Minibinder designs against a DsbD N-terminal domain-containing protein

Target, a thiol:disulfide interchange protein DsbD N-terminal domain-containing protein: MKTISLAVRQLWPASCLLVAMLQLSQSARAETSAWADNEGGRMRLIALPPDESGTIRAGLQIEPKPGWITYWREPGNSGIPPQVTLSSVGVSLDRMSYPIPKHIVDGKVDEVAYDASVTFPLQLTAKNPAVRELKANAFIGICKEICIPFQAELSLTLEPSAQSRPTEEAILRDADSTLPEAASSEFKVDHHELSTDMKELSLNITLPESGESAPEVIVAGPSGYVFTRQMATHRDGKSFATTLSVGKLPKGYDVHGKTWSALIIDGARAIEAPLAFE

Starting minibinder, 93 residues: NATDVTLTIDFDGRRETVDAIVLGKLLAEPGKTNSQLIKLSEDVGLKPDQEVDSIELELEDGRIRRARVLAHELYDVAGTYYLHVHVEWLPPQ

The two are predicted to dock like this:
């Protein structure tokens, strides 16, 4: 992915200073990077030591300031998706996961975002399990009245130790507990159908608890397109039906053979399920 | 707070017009200086090392907002282009 020209706009002296301080030892804590700060908040990298196969559990921790938000993987009409790339040699990002976001609606504002501290779980693989240094470039959007880009290079030192890391493990465990569940027989999308003109998406959903309130439904269509407007809903116990308005799509878009996804949030529980079209 | 606009960008003697979205509140007071983040609907051929001289925003209701660009940054995020500008807003004509 040729995605980021961030180096053009970066002040290299701060990054060089962090590297120089690592050479002096004691400049960064093992298991966390320093916080990067900007007007809208701060972010840092957290990691556990590699296991014997070279797998590293990590996280991007973001703390927006009060009133500021940051975004889910598919932005609404005002967002920037978060990006993490590894700059460490021999370390790859296997998966980035996204805690359950809020659907924030305020007048014409319609955003899928986080208005409080959030940690995005990262699963990494190191070719050499004795790796001692992680570096990642993080790019997020952070917004209040205005939106600003927030880019930082985050680095930390890994200590190859059998010592437990209860604080970092707790942060990552808490982040994992806020991820959507896998779909199951008790919580799933039973049927989805896009209208011929591609303006309406119908979903039939089995919910895990009987109730009367409509769940939140967030559909990620093609990259960069998200649909959240439920035009008609009906709930009968655990059975829920909804019709979503499909907004803009890319010019000439053909849905055949594509897969969208639906995030269904019912109280404290959520699933993310694929919507395959054929 | 998103504002659909038609964005015209003047850079290196070129003028390009593109559909865009101003992210966050549009703060376009004449004589004031501020930053804005703009999501472009398509690539306009602006390279990171080119200077941007000015922008013009046409709102959906036809109102025009013009600004002199003091600094800019262009981001390519998974094929979507975001233009971060620091501007001085010009008086209406």
């Amino acid at each position: 992915m040729k995605t980021i020209s961030l180096a053009v706009r970066q002040l290299w002296p701060a990054s060089c200073l962090l590297v120089a301080m690592l050479q002096l030892s004691q400049s960064a804590r093992a298991e966390t990077s320093a916080w990067a700060d900007n007007e809208g908040g701060r972010m840092r990298l957290i990691a556990l030591p590699p296991d014997e196969s070279g797998t590293i559990r990590a996280g991007l921790q973001i703390e927006p300031k009060p009133g500021w938000i940051t975004y889910w993987r598919e932005p609404g009409n005002s967002g920037i998706p978060p990006q993490v790339t590894l700059s460490s040699v021999g370390v790859s990002l296997d998966r980035m996961s996204y805690p359950i976001p809020k659907h924030i609606v305020d007048g014409k504002v319609d955003e899928v975002a986080y208005d409080a501290s959030v940690t995005f779980p990262l699963q990494l693989t190191a070719k050499n399990p004795a790796v001692r240094e992680l570096k990642a470039n993080a790019f997020i959007g952070i917004c209040k009245e205005i939106c600003i880009p927030f880019q930082a290079e985050l680095s930390l030192t890994l200590e190859p130790s059998a010592q437990s890391r209860p604080t970092e493990e707790a942060i990552l465990r808490d982040a994992d507990s806020t991820l959507p569940e896998a779909a199951s027989s008790e919580f799933k999308v039973d049927h989805h159908e896009l209208s011929t003109d591609m303006k309406e998406l119908s979903l039939n959903i089995t919910l895990p608890e009987s109730g009367e309130s409509a769940p939140e439904v967030i559909v990620a269509g093609p990259s960069g397109y998200v649909f959240t407007r439920q035009m008609a809903t009906h709930r009968d116990g655990k059975s829920f039906a909804t019709t979503l308005s499909v907004g803009k799509l890319p010019k000439g878009y053909d849905v055949h053979g594509k897969t969208w996804s639906a995030l269904i949030i019912d109280g404290a529980r959520a699933i993310e399920a694929p919507l395959a079209f054929e | 707070n998103a504002t659909d606009v038609t964005l015209t960008i003047d850079f290196d003697g070129r003028r390009e017009t593109v559909d865009a979205i101003v992210l966050g509140k549009l703060l376009a007071e004449p004589g004031k200086t501020n930053s804005q983040l703009i999501k472009l609907s398509e690539d306009v051929g602006l390279k990171p090392d080119q200077e941007v001289d000015s922008i013009e925003l046409e709102l959906e209701d036809g109102r025009i907002r013009r600004a002199r660009v003091l600094a800019h940054e262009l981001y390519d995020v998974a094929g979507t282009y975001y233009l971060h500008v620091h501007v001085e807003w010009l008086p209406p004509q």

The site centred on a nonpolar patch of the target, formed by strand residues Phe139, Cys147, Ile148 and Pro149 and loop residues Ile80 and Ile146. Around it lay the target's polar Asn77, Ser78, Gln83 and Glu145. The starting binder covered the patch mainly with strand residues Leu23, Leu37, Tyr75, Val77, Tyr82 and His84, while a loop carrying Lys25 and Leu27 met target Glu145 and Ile146.

All structures and binding outcomes here were computed, and none was measured. Each design added one mutation to the incumbent, the best design so far.

1. Given His72 to Asn, the model expected unaltered binding. Neither side chain, on binder strand 5, held a steady contact with the target. Binder Ala2 lost its packing against target Asn77 at no evident cost, and the starting design remained the incumbent.

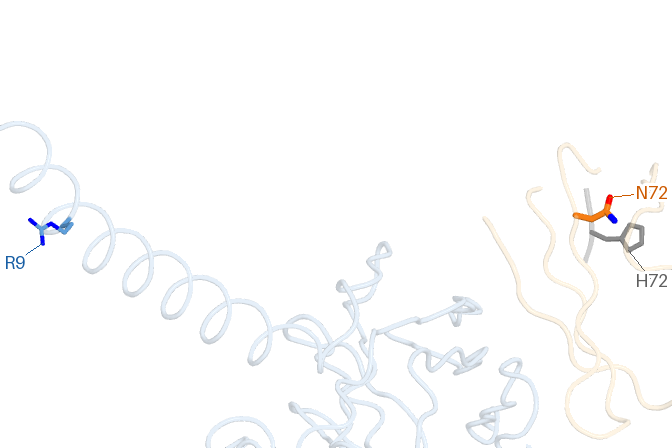
Binder His72 to Asn near target Arg9, with the old side chain in gray, the new one in orange and the target in blue. Only one of the repeated predictions is pictured each time, with dashes for its possible hydrogen bonds; the text follows the consensus of the predictions, so the two can differ.

2. Leu37 to Tyr: a worse binder, by prediction. On strand 3, the leucine had rested against target Ile80, Cys147, Ile148 and Pro149, and tyrosine gave up Ile80. Binder His84 also came away from target Pro149, although binder Tyr82 reached target Phe139. The large, rigid ring probably fitted poorly in the middle of the patch, and the mutation was dropped.

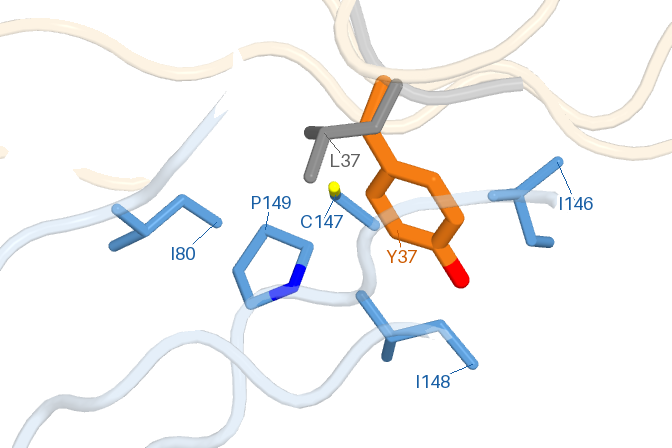
Binder Leu37 to Tyr with target Ile80, Ile146, Cys147, Ile148 and Pro149.

3. With Val52 to Ile, computed binding came out about equal to the incumbent's. This loop position had no lasting target contact with either residue, so the extra carbon presumably had nothing to add. Valine stayed.

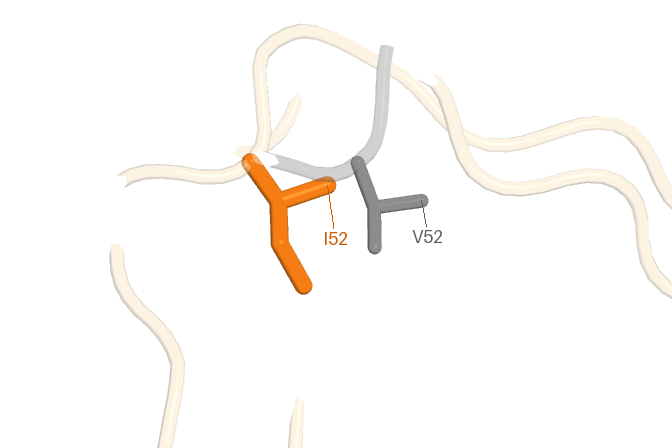
Binder Val52 to Ile, with no target residue near enough to be drawn.

4. Introducing His72 to Tyr was predicted to leave binding intact. Like histidine and asparagine before it, the larger ring found no steady partner on the target, and it was not kept.

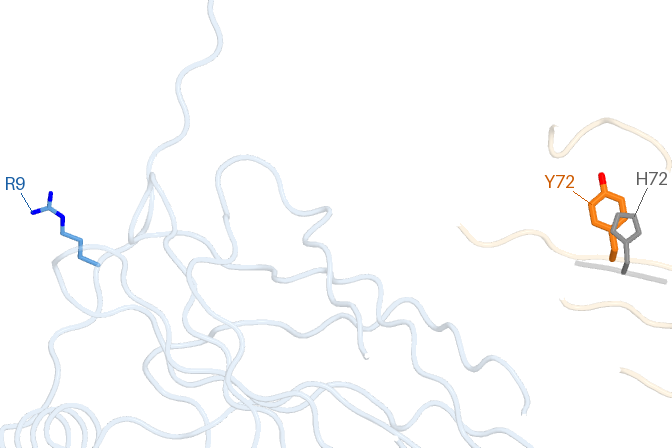
Binder His72 to Tyr near target Arg9.

5. Given Ala78 to Glu, expected binding was unchanged. In this binder loop, alanine had only grazed target Gln83, whereas the longer glutamate packed against it. Contact between flexible polar side chains may have been worth little, and the incumbent stood.

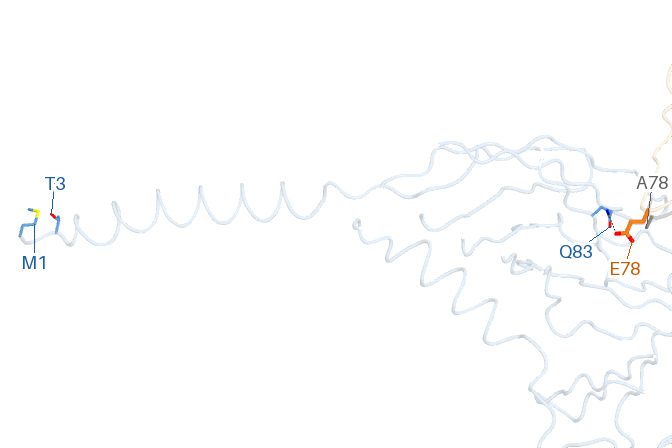
Binder Ala78 to Glu with target Met1, Thr3 and Gln83.

6. Glu73 to Asp: no change in predicted binding. The glutamate, on strand 5, had no stable target contact, and aspartate merely brushed target Arg9, apparently too lightly for the opposite charges to help. Binder Ala2 slipped off target Asn77. Glutamate was retained.

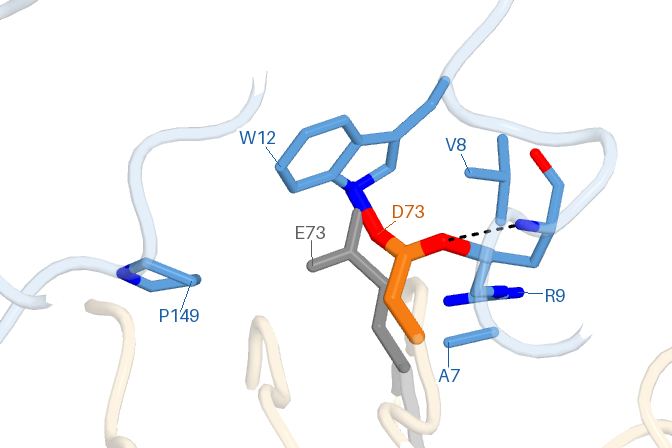
Binder Glu73 to Asp with target Ala7, Val8, Arg9, Trp12 and Pro149.

7. With Leu23 to Gln, modelled binding came out level with the incumbent's. The leucine, on strand 2, had lain against target Ser78 and Cys147. Glutamine kept Cys147 and traded the Ser78 packing for a hydrogen bond to the backbone of target Gly79. The exchange seemed roughly even, and leucine stayed.

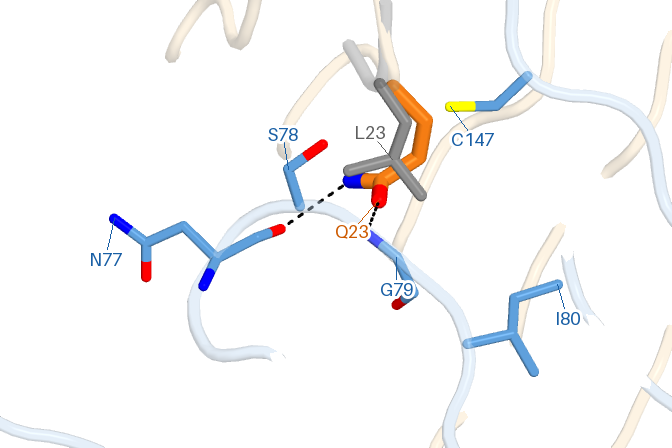
Binder Leu23 to Gln with target Asn77, Ser78, Gly79, Ile80 and Cys147.

8. Introducing Ser35 to Ile was predicted to lower binding. Both residues, on strand 3, only skimmed target Ile146, so their own contacts did not explain the result. However, the salt bridge from binder Lys25 to target Glu145 disappeared. The branched side chain may have disturbed that edge of the interface, though the lost bridge was not shown to be the cause. The mutation was discarded.

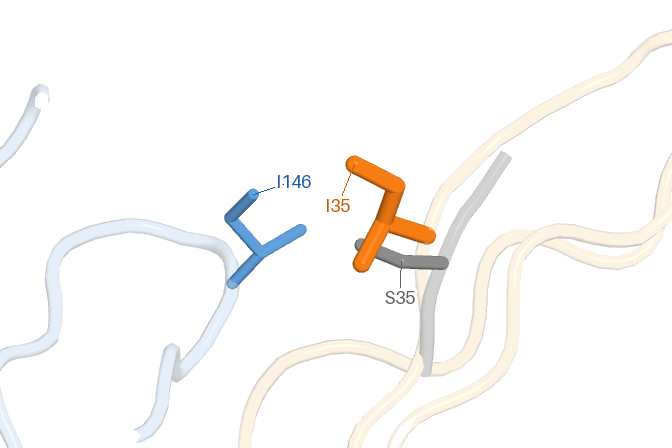
Binder Ser35 to Ile beside target Ile146.

9. Given Tyr82 to Ser, the model expected much the same binding. The ring, on strand 6, had packed against target Ile80, which serine hardly reached. Binder Lys39 gained a hydrogen bond to the backbone of target Gly79, while binder Ala2 left target Asn77. Either the ring contributed little or the new bond made up for it. The incumbent was unchanged.

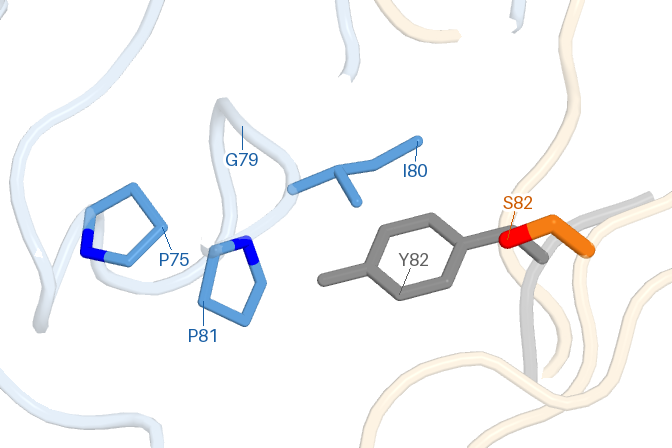
Binder Tyr82 to Ser with target Pro75, Gly79, Ile80 and Pro81.

10. Lys25 to Tyr: no change in computed binding. Tyrosine preserved this loop's backbone-to-backbone hydrogen bond and packing with target Glu145, but could not form the salt bridge. Binder Lys39 gained a hydrogen bond to target Asn77, and binder Leu23 lost target Ser78. The positive charge appeared dispensable, but with no gain, lysine stayed.

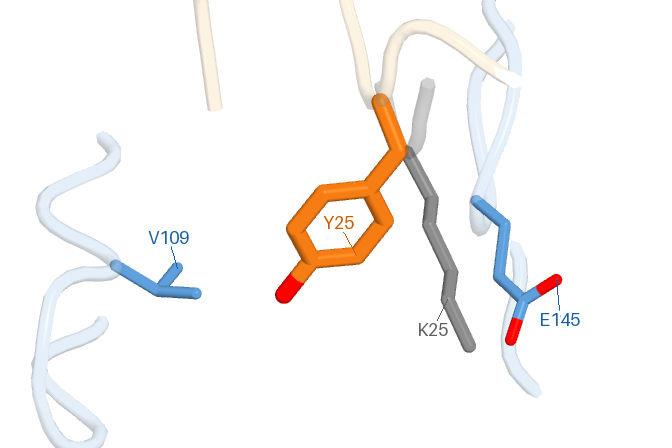
Binder Lys25 to Tyr with target Val109 and Glu145.

11. With Asp4 to Tyr, predicted binding roughly matched the incumbent's. The aspartate, on strand 1, had made only glancing contact with target Lys248. Tyrosine hydrogen-bonded to target Asn77 instead, while binder Ala2 lost its packing on that residue. The new bond brought no evident net benefit, and the mutation was not carried forward.

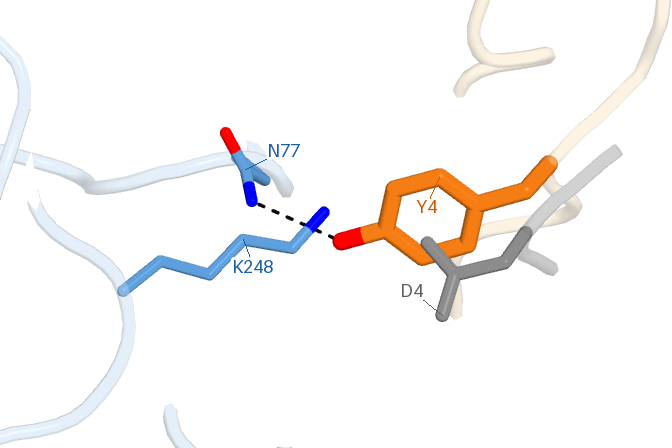
Binder Asp4 to Tyr with target Asn77 and Lys248.

12. Introducing Asp76 to Thr left modelled binding intact. Neither residue steadily engaged the target, probably because strand side chains alternate in direction and the binder's flanking Tyr75 and Val77 were the ones facing the patch. Binder Ala2 again parted from target Asn77, and the incumbent stood.

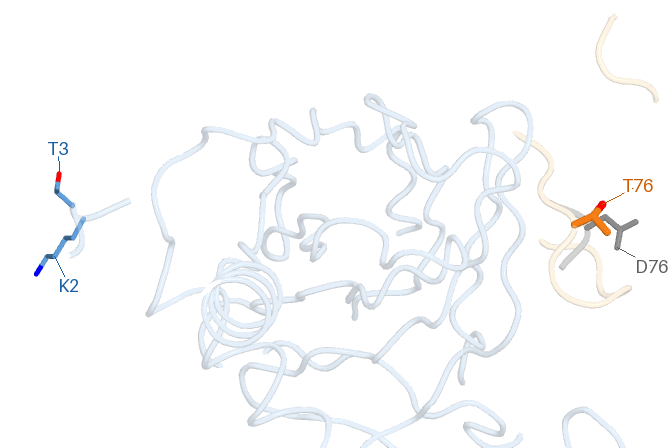
Binder Asp76 to Thr near target Lys2 and Thr3.

13. Given Lys25 to Gly, expected binding was unaltered. Glycine lost both the packing and the salt bridge with target Glu145, leaving just the hydrogen bond between backbones. Together with design 10, this suggested that the side chain mattered little, and that the broken salt bridge alone was unlikely to explain design 8. The starting design remained the incumbent.

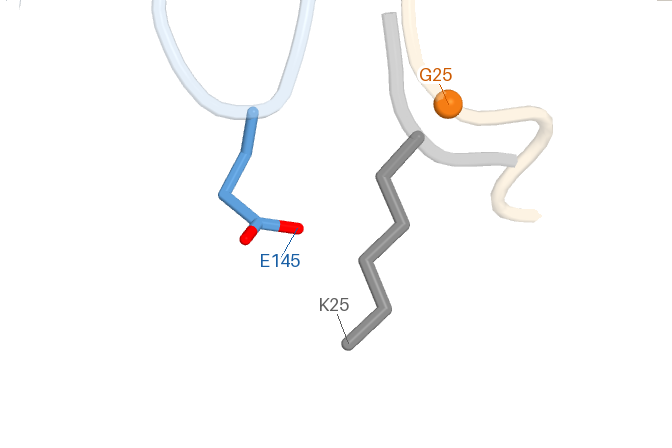
Binder Lys25 to Gly beside target Glu145.

14. His84 to Phe: a better binder, by prediction. On strand 6, histidine had packed only against target Pro149, while phenylalanine covered Ile148 as well. A ring without polar nitrogens likely suited these hydrocarbon side chains better, since it could be buried without giving up hydrogen bonds to water. Binder Leu23 lost contact with target Ser78, but the design became the incumbent.

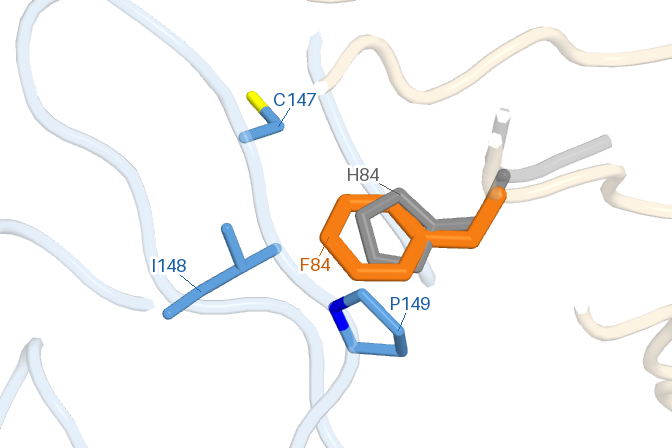
Binder His84 to Phe with target Cys147, Ile148 and Pro149.

15. With Phe84 to Thr, computed binding came out weaker than the incumbent's. The small, polar threonine lost target Ile148 and scarcely reached Pro149. Binder Ala2 and Leu23 both picked up target Ser78, while Leu23 let go of target Gly79. These shifts apparently could not repay uncovering the nonpolar strand, and Phe84 was kept.

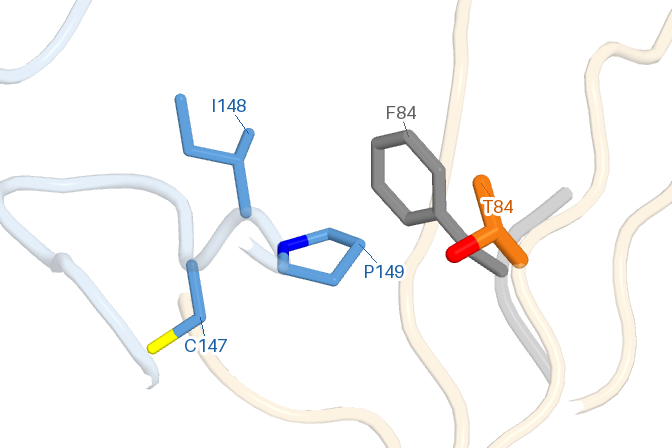
Binder Phe84 to Thr with target Cys147, Ile148 and Pro149.

16. Introducing Ile21 to Tyr was predicted to raise binding. Both residues, on strand 2, packed against target Asn77, so that contact alone did not explain the gain. Elsewhere, binder Asn1 formed backbone hydrogen bonds with target Ser78 and Glu111, and binder Leu23 regained target Ser78. The flat ring may have seated this edge of the binder better against the polar loop. The design, carrying Tyr21 and Phe84, became the incumbent.

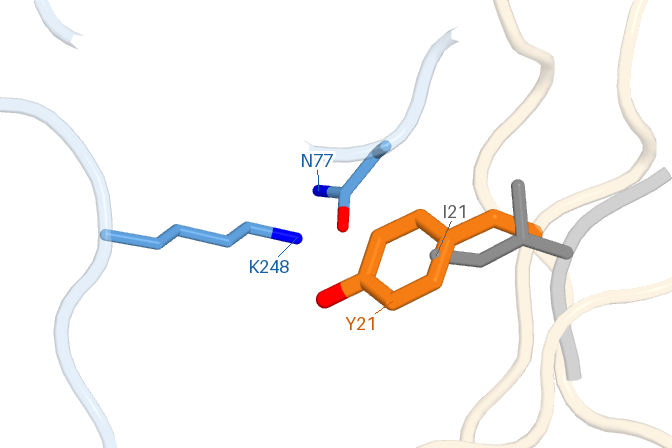
Binder Ile21 to Tyr with target Asn77 and Lys248.

17. Given Leu37 to Met, the model expected improved binding. Methionine touched target Ile80, Cys147 and Pro149, just as leucine had in the incumbent, and binder Leu23 newly reached target Ile80. The flexible, unbranched chain may have let its neighbours settle more closely on the patch, whereas the rigid tyrosine of design 2 had cost packing there. Met37 was kept.

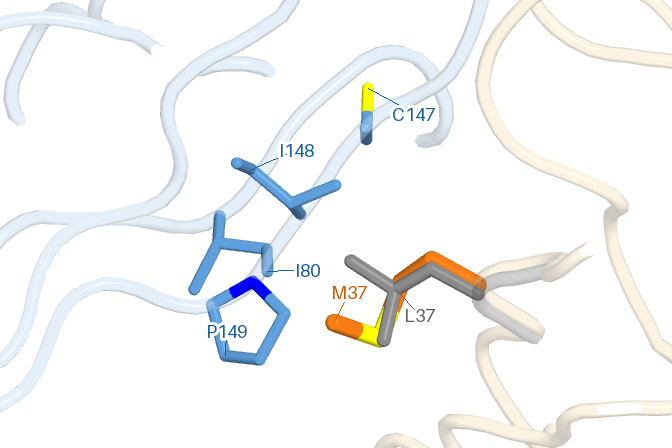
Binder Leu37 to Met with target Ile80, Cys147, Ile148 and Pro149.

The best design overall was design 17, which combined Ile21 to Tyr, Leu37 to Met and His84 to Phe. It was predicted to bind far better than the starting design, and its interface was modelled with confidence.

Final sequence: NATDVTLTIDFDGRRETVDAYVLGKLLAEPGKTNSQMIKLSEDVGLKPDQEVDSIELELEDGRIRRARVLAHELYDVAGTYYLFVHVEWLPPQ

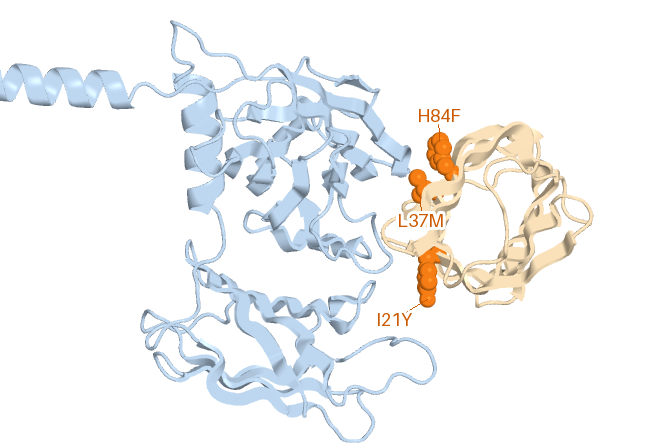
The final complex, with the target in pale blue, the binder in pale orange and the side chains that differ from the start as orange spheres.

The predictions favored close nonpolar cover of target Ile80 and Cys147 to Pro149, with a flexible methionine at binder position 37 and a phenylalanine ring at 84. They also favored tyrosine at binder position 21, against target Asn77. Binder Leu23 and Tyr82 added packing, although each tolerated a polar replacement in the starting design. Binder Tyr75 and Val77 covered target Phe139, and binder Leu27 covered target Ile146, but these were never varied. Binder position 25 kept its backbone hydrogen bond to target Glu145 with every residue tried and seemed to need no particular side chain.

The predictions disfavored a bulky tyrosine at binder position 37, a small polar threonine at 84 and a branched isoleucine at 35. Mutations away from the contact face, or ones that added an isolated polar contact at the rim, brought no predicted gain.